The target is a Bacteroidota protein containing a co-chaperone DjlA N-terminal domain. Its site is a mostly helical surface, with hydrophobic side chains among charged and polar ones, and includes a loop and the end of the chain.

Target sequence: MKKMNKTEAGFHILTLLSLADGEIHTAETNVILEFLNDHFNDNIDLIKEQAFLRALPHEEYETHFMETVEHFYTVSTEDERHTITRFAMDVVMADESLGKHENTLITKLYDCWDIE

Starting nanobody sequence: DVQLVESGGGLVQAGGSLRLSCAASGFTYSGYIDYWGRQAPGKGREWVSDIMSSGSRAYYASSVKGRFTISRDNAKNTLYLQMNNLKPEDTALYYCVKIYTENGLLVFVWGQGTQVTVSS

Backbone model:
């Protein structure tokens, strides 16, 4: 797997958490990108990263999510992980309904990053 | 059942201070996040501050950093938010949230909130 920079990893994590109806929407990805640009300085080719995620089979989402979460842990600080976790919580709570899939993913993220 | 009850809100002059409390009952979990959120009239919910169950680090929104302090008293199962140098823009309904894992899923528990009104 190609090593992602922090911005790319964050984009994959947050986009996979935002798929409440199984679709990637431009408005949601633009909000995610604005957030990431405010906190990180890495370059990202948005078209490339969206194409990757759209081509990813749904049965591989959890595996890819966890690989990306583990990678982000190795290249990030505790403060950067808190920043991502804070925004991820905002994303999953936006419609007041937390689906079981989204809950499972964010629970695994919490476990991986030792958030207690 | 876990229940959260906020208190300590009220009307205060700009520059004043308040201390909010969030008392938890029925809570037995060891791994959790406590946080304070707020909602101003006609606005969305805003995260204010959080602290993990370990108590090792506290985090703050940029708008309140240096003025607000989150703390917890484990013996009383109570979360606090000390708010100093209050400004009119701090006017909001303040609510606490506990986030913990149960049966492999996150559970969120919310309080009803306590109103803080800061007059100029």
């Amino acid at each position: 797997m190609k090593k992602m920079n922090k911005t790319e990893a964050g984009f994959h994590i947050l986009t996979l958490l935002s798929l409440a109806d199984g679709e990637i929407h431009t408005a949601e990805t633009n909000v995610i990108l604005e957030f990431l640009n405010d906190h990180f300085n890495d370059n990202i080719d948005l078209i490339k990263e969206q194409a990757f995620l759209r081509a990813l089979p749904h049965e591989e989402y959890e595996t890819h999510f966890m690989e990306t979460v583990e990678h982000f842990y190795t290249v990030s600080t505790e403060d950067e992980r808190h920043t991502i976790t804070r925004f991820a919580m905002d994303v999953v709570m936006a419609d007041e309904s937390l689906g079981k899939h989204e809950n499972t993913l964010i629970t695994k993220l919490y476990d991986c990053w030792d958030i207690e | 059942d876990v229940q959260l009850v906020e208190s300590g809100g009220g009307l205060v002059q700009a520059g004043g201070s308040l201390r909010l409390s969030c008392a938890a009952s029925g809570f037995t979990y060891s791994g959790y996040i406590d946080y304070w959120g707020r909602q101003a009239p006609g606005k969305g919910r805003e995260w204010v501050s959080d602290i993990m169950s370990s108590g090792s680090r506290a985090y703050y929104a940029s708008s309140v950093k240096g003025r607000f302090t989150i703390s917890r008293d484990n013996a009383k199962n109570t979360l606090y938010l000390q708010m100093n140098n209050l400004k009119p823009e701090d006017t909001a309904l303040y609510y606490c949230v506990k986030i913990y894992t149960e049966n492999g899923l996150l559970v969120f528990v919310w309080g009803q909130g306590t109103q803080v009104t800061v007059s100029s």

All structures and binding effects here are predicted by computation, with nothing measured experimentally. Numbering runs sequentially along each chain and follows no antibody scheme.

In the starting model, the binder's CDR2 faces target E78, D79 and H82, while CDR3 lies across target M89, M93, L98 and the helix from N103 to Y110. CDR1 reaches target Y110 and I115. This nanobody is the first working design.

The first candidate combines Y32W in CDR1 with Y59T in CDR2 and is predicted to destabilize the complex. Before editing, binder Y32 only grazes target E116, whereas binder Y59 hydrogen-bonds to target D79 and rests against H82. Threonine may be too short to do the same, but the candidate has no reliable pose and the two edits cannot be separated.

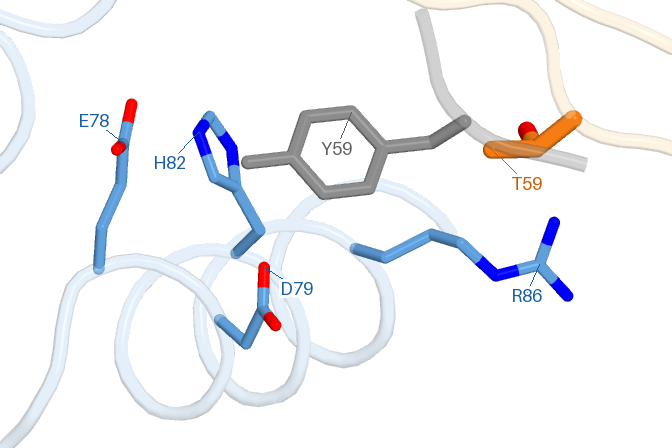
Y59T with target E78, D79, H82 and R86, showing the old side chain in gray, the new one in orange and target residues in blue. Throughout, dashed lines are the polar contacts of just the one model drawn; the discussion ignores those that don't recur across predictions.

D50Y, in CDR2, is predicted to destabilize the complex strongly. Binder D50 lies against target H82 and hydrogen-bonds to it. The tyrosine variant cannot be placed with confidence, perhaps because a bulky ring does not fit where a short carboxylate does.

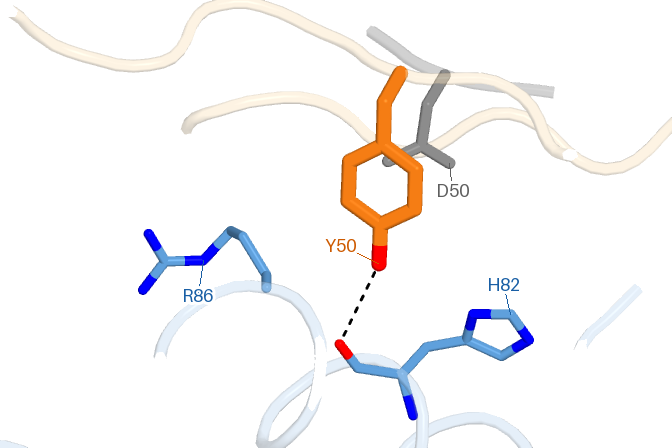
D50Y beside target H82 and R86.

Strong destabilization is also predicted for D50Q. Glutamine could in principle keep the hydrogen bond to target H82, yet no dependable binding arrangement emerges. Both replacements are longer and neutral, suggesting that aspartate's size, charge or both matter.

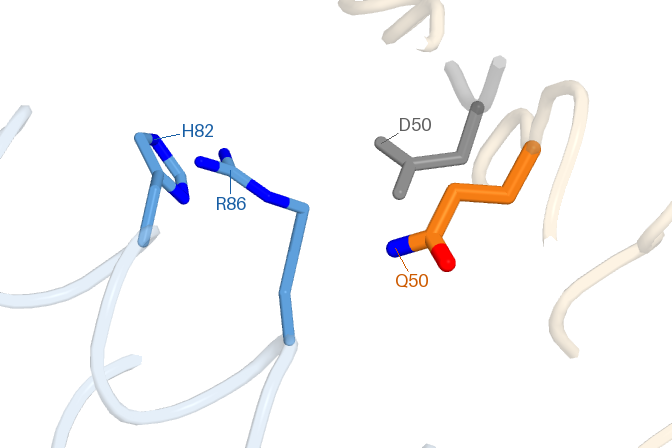
D50Q beside target H82 and R86.

L105F, in CDR3, leaves predicted stability about the same. The ring keeps leucine's contact with target N103 and adds K100. Elsewhere, binder Y32 gains contacts with target Y110 and D111, while binder I33 loses target I115. The rearrangement brings no clear benefit, so leucine stays.

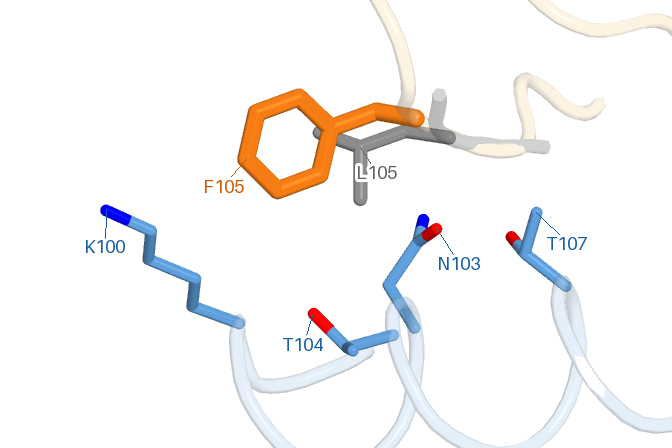
L105F with target K100, N103, T104 and T107.

Y32S is predicted to stabilize the complex and enters the working design. Serine, like tyrosine, only brushes target E116. The gains lie elsewhere: binder framework residue R45 forms a salt bridge with target E96, and binder S53 meets target E116. A smaller side chain may let the nanobody settle differently.

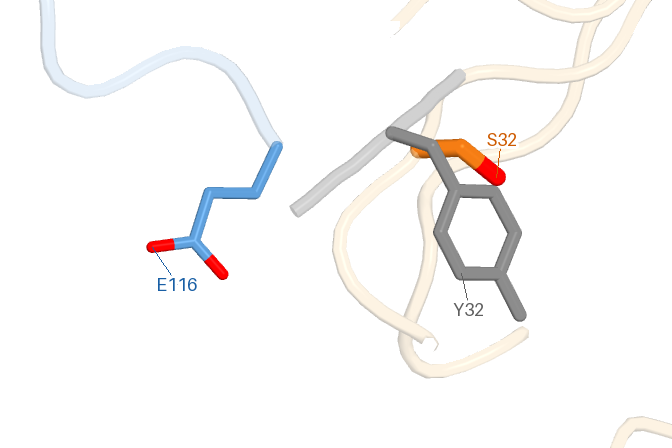
Y32S near target E116.

Adding M52N in CDR2 is predicted to stabilize the complex further. In the working design, methionine makes only glancing contact with target H82, and asparagine does little more with target E116. Packing is lost between binder I33 and target Y110, and between binder S53 and target E116, so the contacts do not explain the gain. The working design now carries Y32S and M52N.

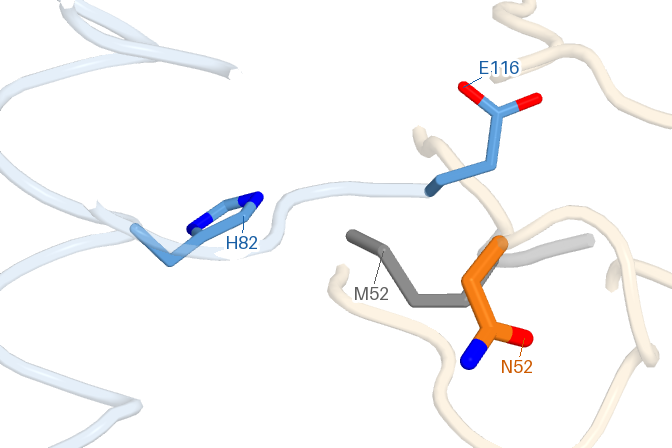
M52N with target H82 and E116.

With I33P in CDR1, predicted stability is essentially unchanged. Proline sits against target I115 and E116 as isoleucine does, and binder S53 gains a main-chain hydrogen bond to the backbone of target E116. The compact ring seems tolerated, but the edit is not kept.

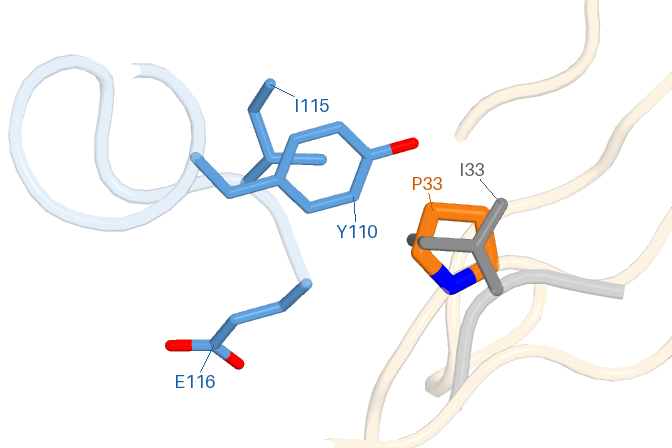
I33P with target Y110, I115 and E116.

Y59H is predicted to destabilize the complex sharply. Binder Y59 lies against target D79 and H82 and hydrogen-bonds to D79, whereas the histidine candidate has no trustworthy pose. Since histidine is also aromatic and polar, this single edit suggests a need for tyrosine's longer reach and terminal hydroxyl.

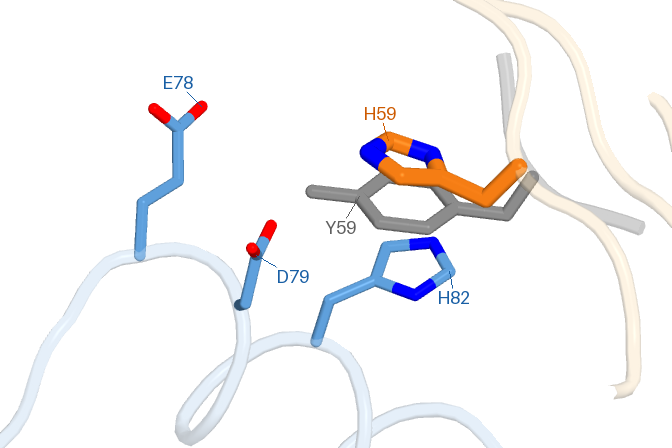
Y59H with target E78, D79 and H82.

Pairing Y59S with L106W in CDR3 gives a large predicted destabilization. Binder L106 nestles against target I106, T107 and Y110, and its backbone hydrogen-bonds to target N103 and T107. Tryptophan might crowd this patch, while serine probably falls short of target D79. The model is too uncertain to show new contacts, and neither edit can be blamed alone.

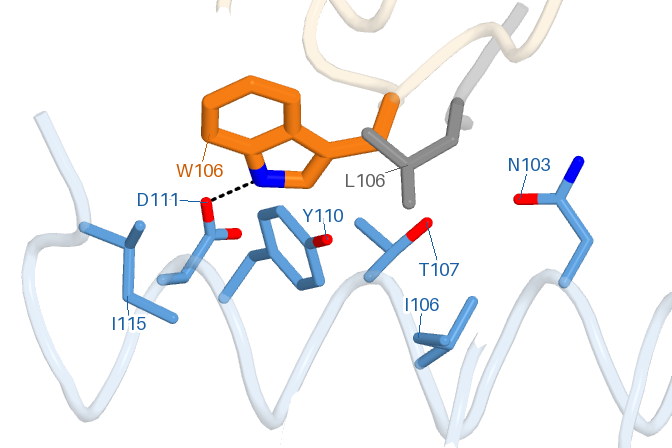
L106W with target N103, I106, T107, Y110, D111 and I115.

R57L, in CDR2, has little effect on predicted stability and is not adopted. Leucine gives up arginine's salt bridge to target E78 but still leans on that residue. The charge pair appears dispensable, as is often the case when water competes for both partners.

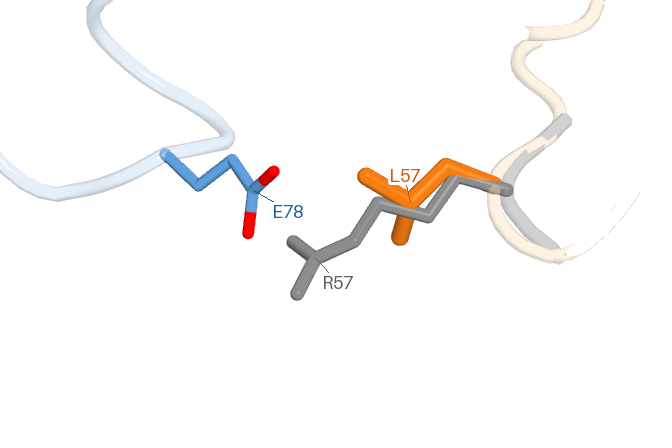
R57L beside target E78.

Y35R, in CDR1, is predicted to neither stabilize nor destabilize the complex appreciably. Tyrosine's contact with target M89 gives way to a salt bridge with target D90 and packing against M93. Binder S53 gains its backbone bond to target E116, but binder Y59 loses its hydrogen bond to target D79, and binder L106 its packing against target T107. These changes may cancel, and tyrosine stays.

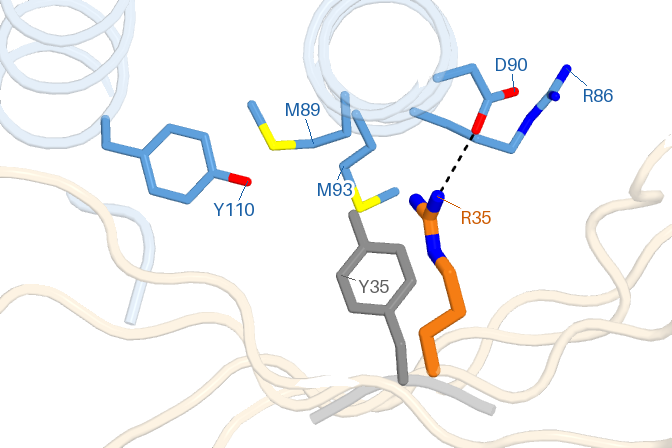
Y35R with target R86, M89, D90, M93 and Y110.

Predicted stability also holds level with L105H, which is set aside. Leucine rests on target N103, while histidine only skims N103, T104 and T107. The backbone bond between binder S53 and target E116 appears again. With leucine, phenylalanine and histidine faring alike, this side chain seems to contribute little.

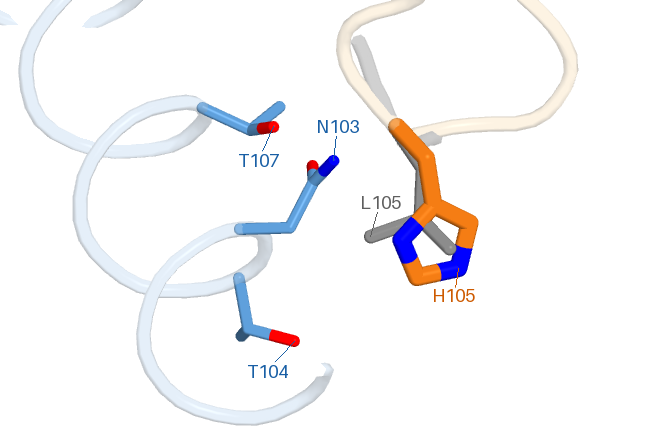
L105H with target N103, T104 and T107.

Together, R57N and Y59D are predicted to destabilize the complex severely. They replace the binder side chains that engage target E78, D79 and H82, and no convincing pose results. Aspartate near two target carboxylates may be repelled. The earlier single edits make position 59 the likelier cause, though R57N is untested alone.

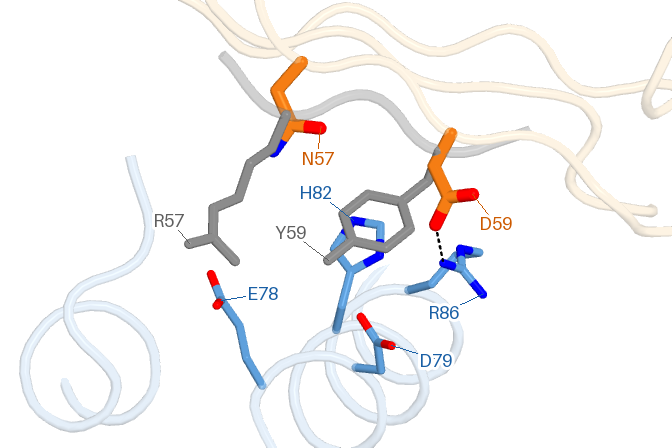
Y59D and R57N with target E78, D79, H82 and R86.

A candidate carrying G31Y in CDR1 and Y59L is likewise predicted to be much less stable in complex. Binder G31 has no persistent contact with the target, and the new side chains cannot be located reliably. Leucine cannot supply tyrosine's hydrogen bond to target D79, but replacing a flexible glycine could also disturb CDR1.

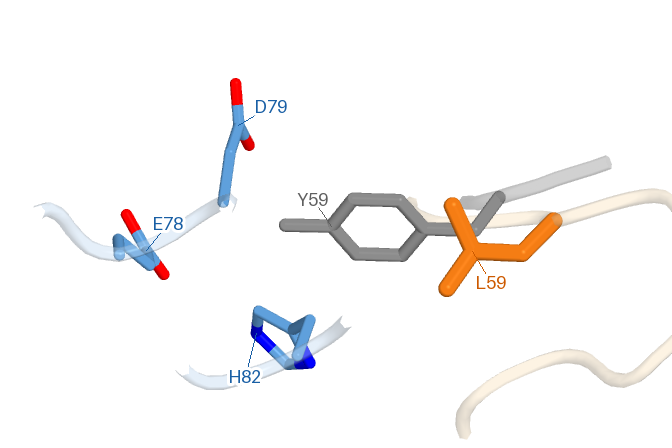
Y59L with target E78, D79 and H82.

I33Y with Y35R is predicted to destabilize the complex greatly. Binder Y33 keeps target I115, trades E116 for Y110 and hydrogen-bonds to H82, while binder R35 exchanges target M89 for a salt bridge with D90. Meanwhile, binder Y59 loses both its hydrogen bond and its packing with target D79. Because Y35R alone is neutral, the larger ring at position 33, by itself or with the arginine, probably disturbs the fit despite the new bonds.

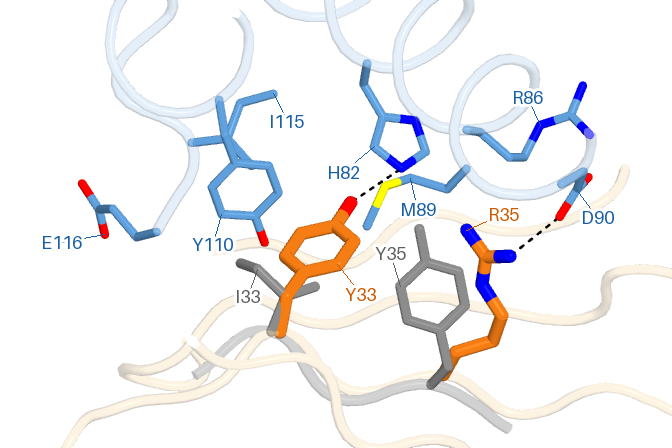
I33Y and Y35R with target H82, R86, M89, D90, Y110, I115 and E116.

S32Y with I33P is predicted to stabilize the complex, and both edits join the working design. Binder S32 has no lasting contact, but the restored tyrosine lies against target Y110, while proline keeps target I115 and E116. Target Y110 also gains a hydrogen bond with binder Y35 and packing from binder I99. Binder S53 bonds to the backbone of target E116, and binder L106 loses target I106. Proline alone is neutral and serine is preferred in the starting background, so tyrosine's value seems to depend on its surroundings, perhaps on a loop shaped by proline.

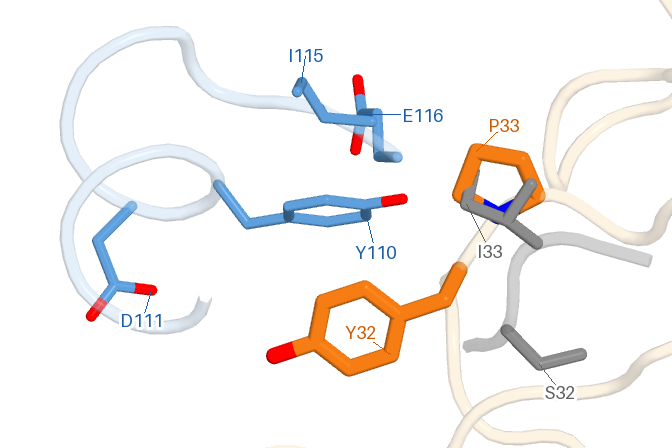
I33P and S32Y with target Y110, D111, I115 and E116.

This working design is the best overall, differing from the start only by I33P and M52N. Its complex is predicted to be far more stable than the starting one, with moderate confidence in the modelled interface.

Final nanobody sequence: DVQLVESGGGLVQAGGSLRLSCAASGFTYSGYPDYWGRQAPGKGREWVSDINSSGSRAYYASSVKGRFTISRDNAKNTLYLQMNNLKPEDTALYYCVKIYTENGLLVFVWGQGTQVTVSS

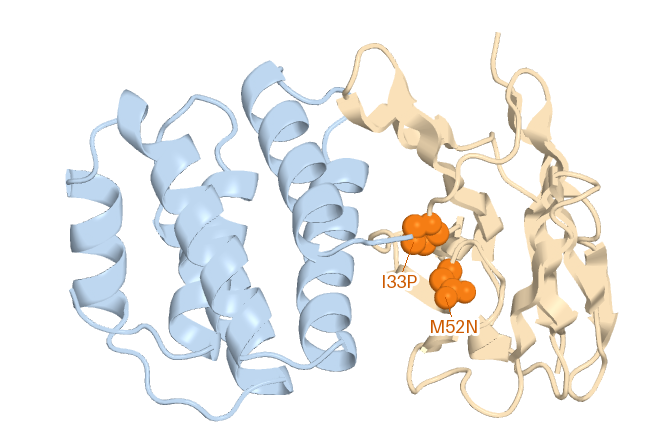
The whole final complex, with the target in pale blue, the binder in pale orange and side chains that differ from the start as orange spheres.

Against this target, the predictions favor a short acidic residue at binder position 50 facing target H82, and tyrosine at 59 reaching target D79. They also favor asparagine over methionine at binder position 52, and Y32 paired with a compact P33 to cover target Y110, I115 and E116. Binder positions 57 and 105 tolerate the single replacements tried.

Hydrophobic side chains carry much of the remaining modelled interface: binder W47 on target H82 and R86, binder L106 on target T107 and Y110, binder F108 on target M89, V92, L98 and I106, and binder V97 and W110 on target M93. None is edited alone, so their importance is inferred from contacts. The predictions argue against longer neutral residues at binder position 50, replacing Y59, and combining tyrosine at 33 with arginine at 35. They favor preserving the fit around target D79 and H82 over adding polar bonds at its expense.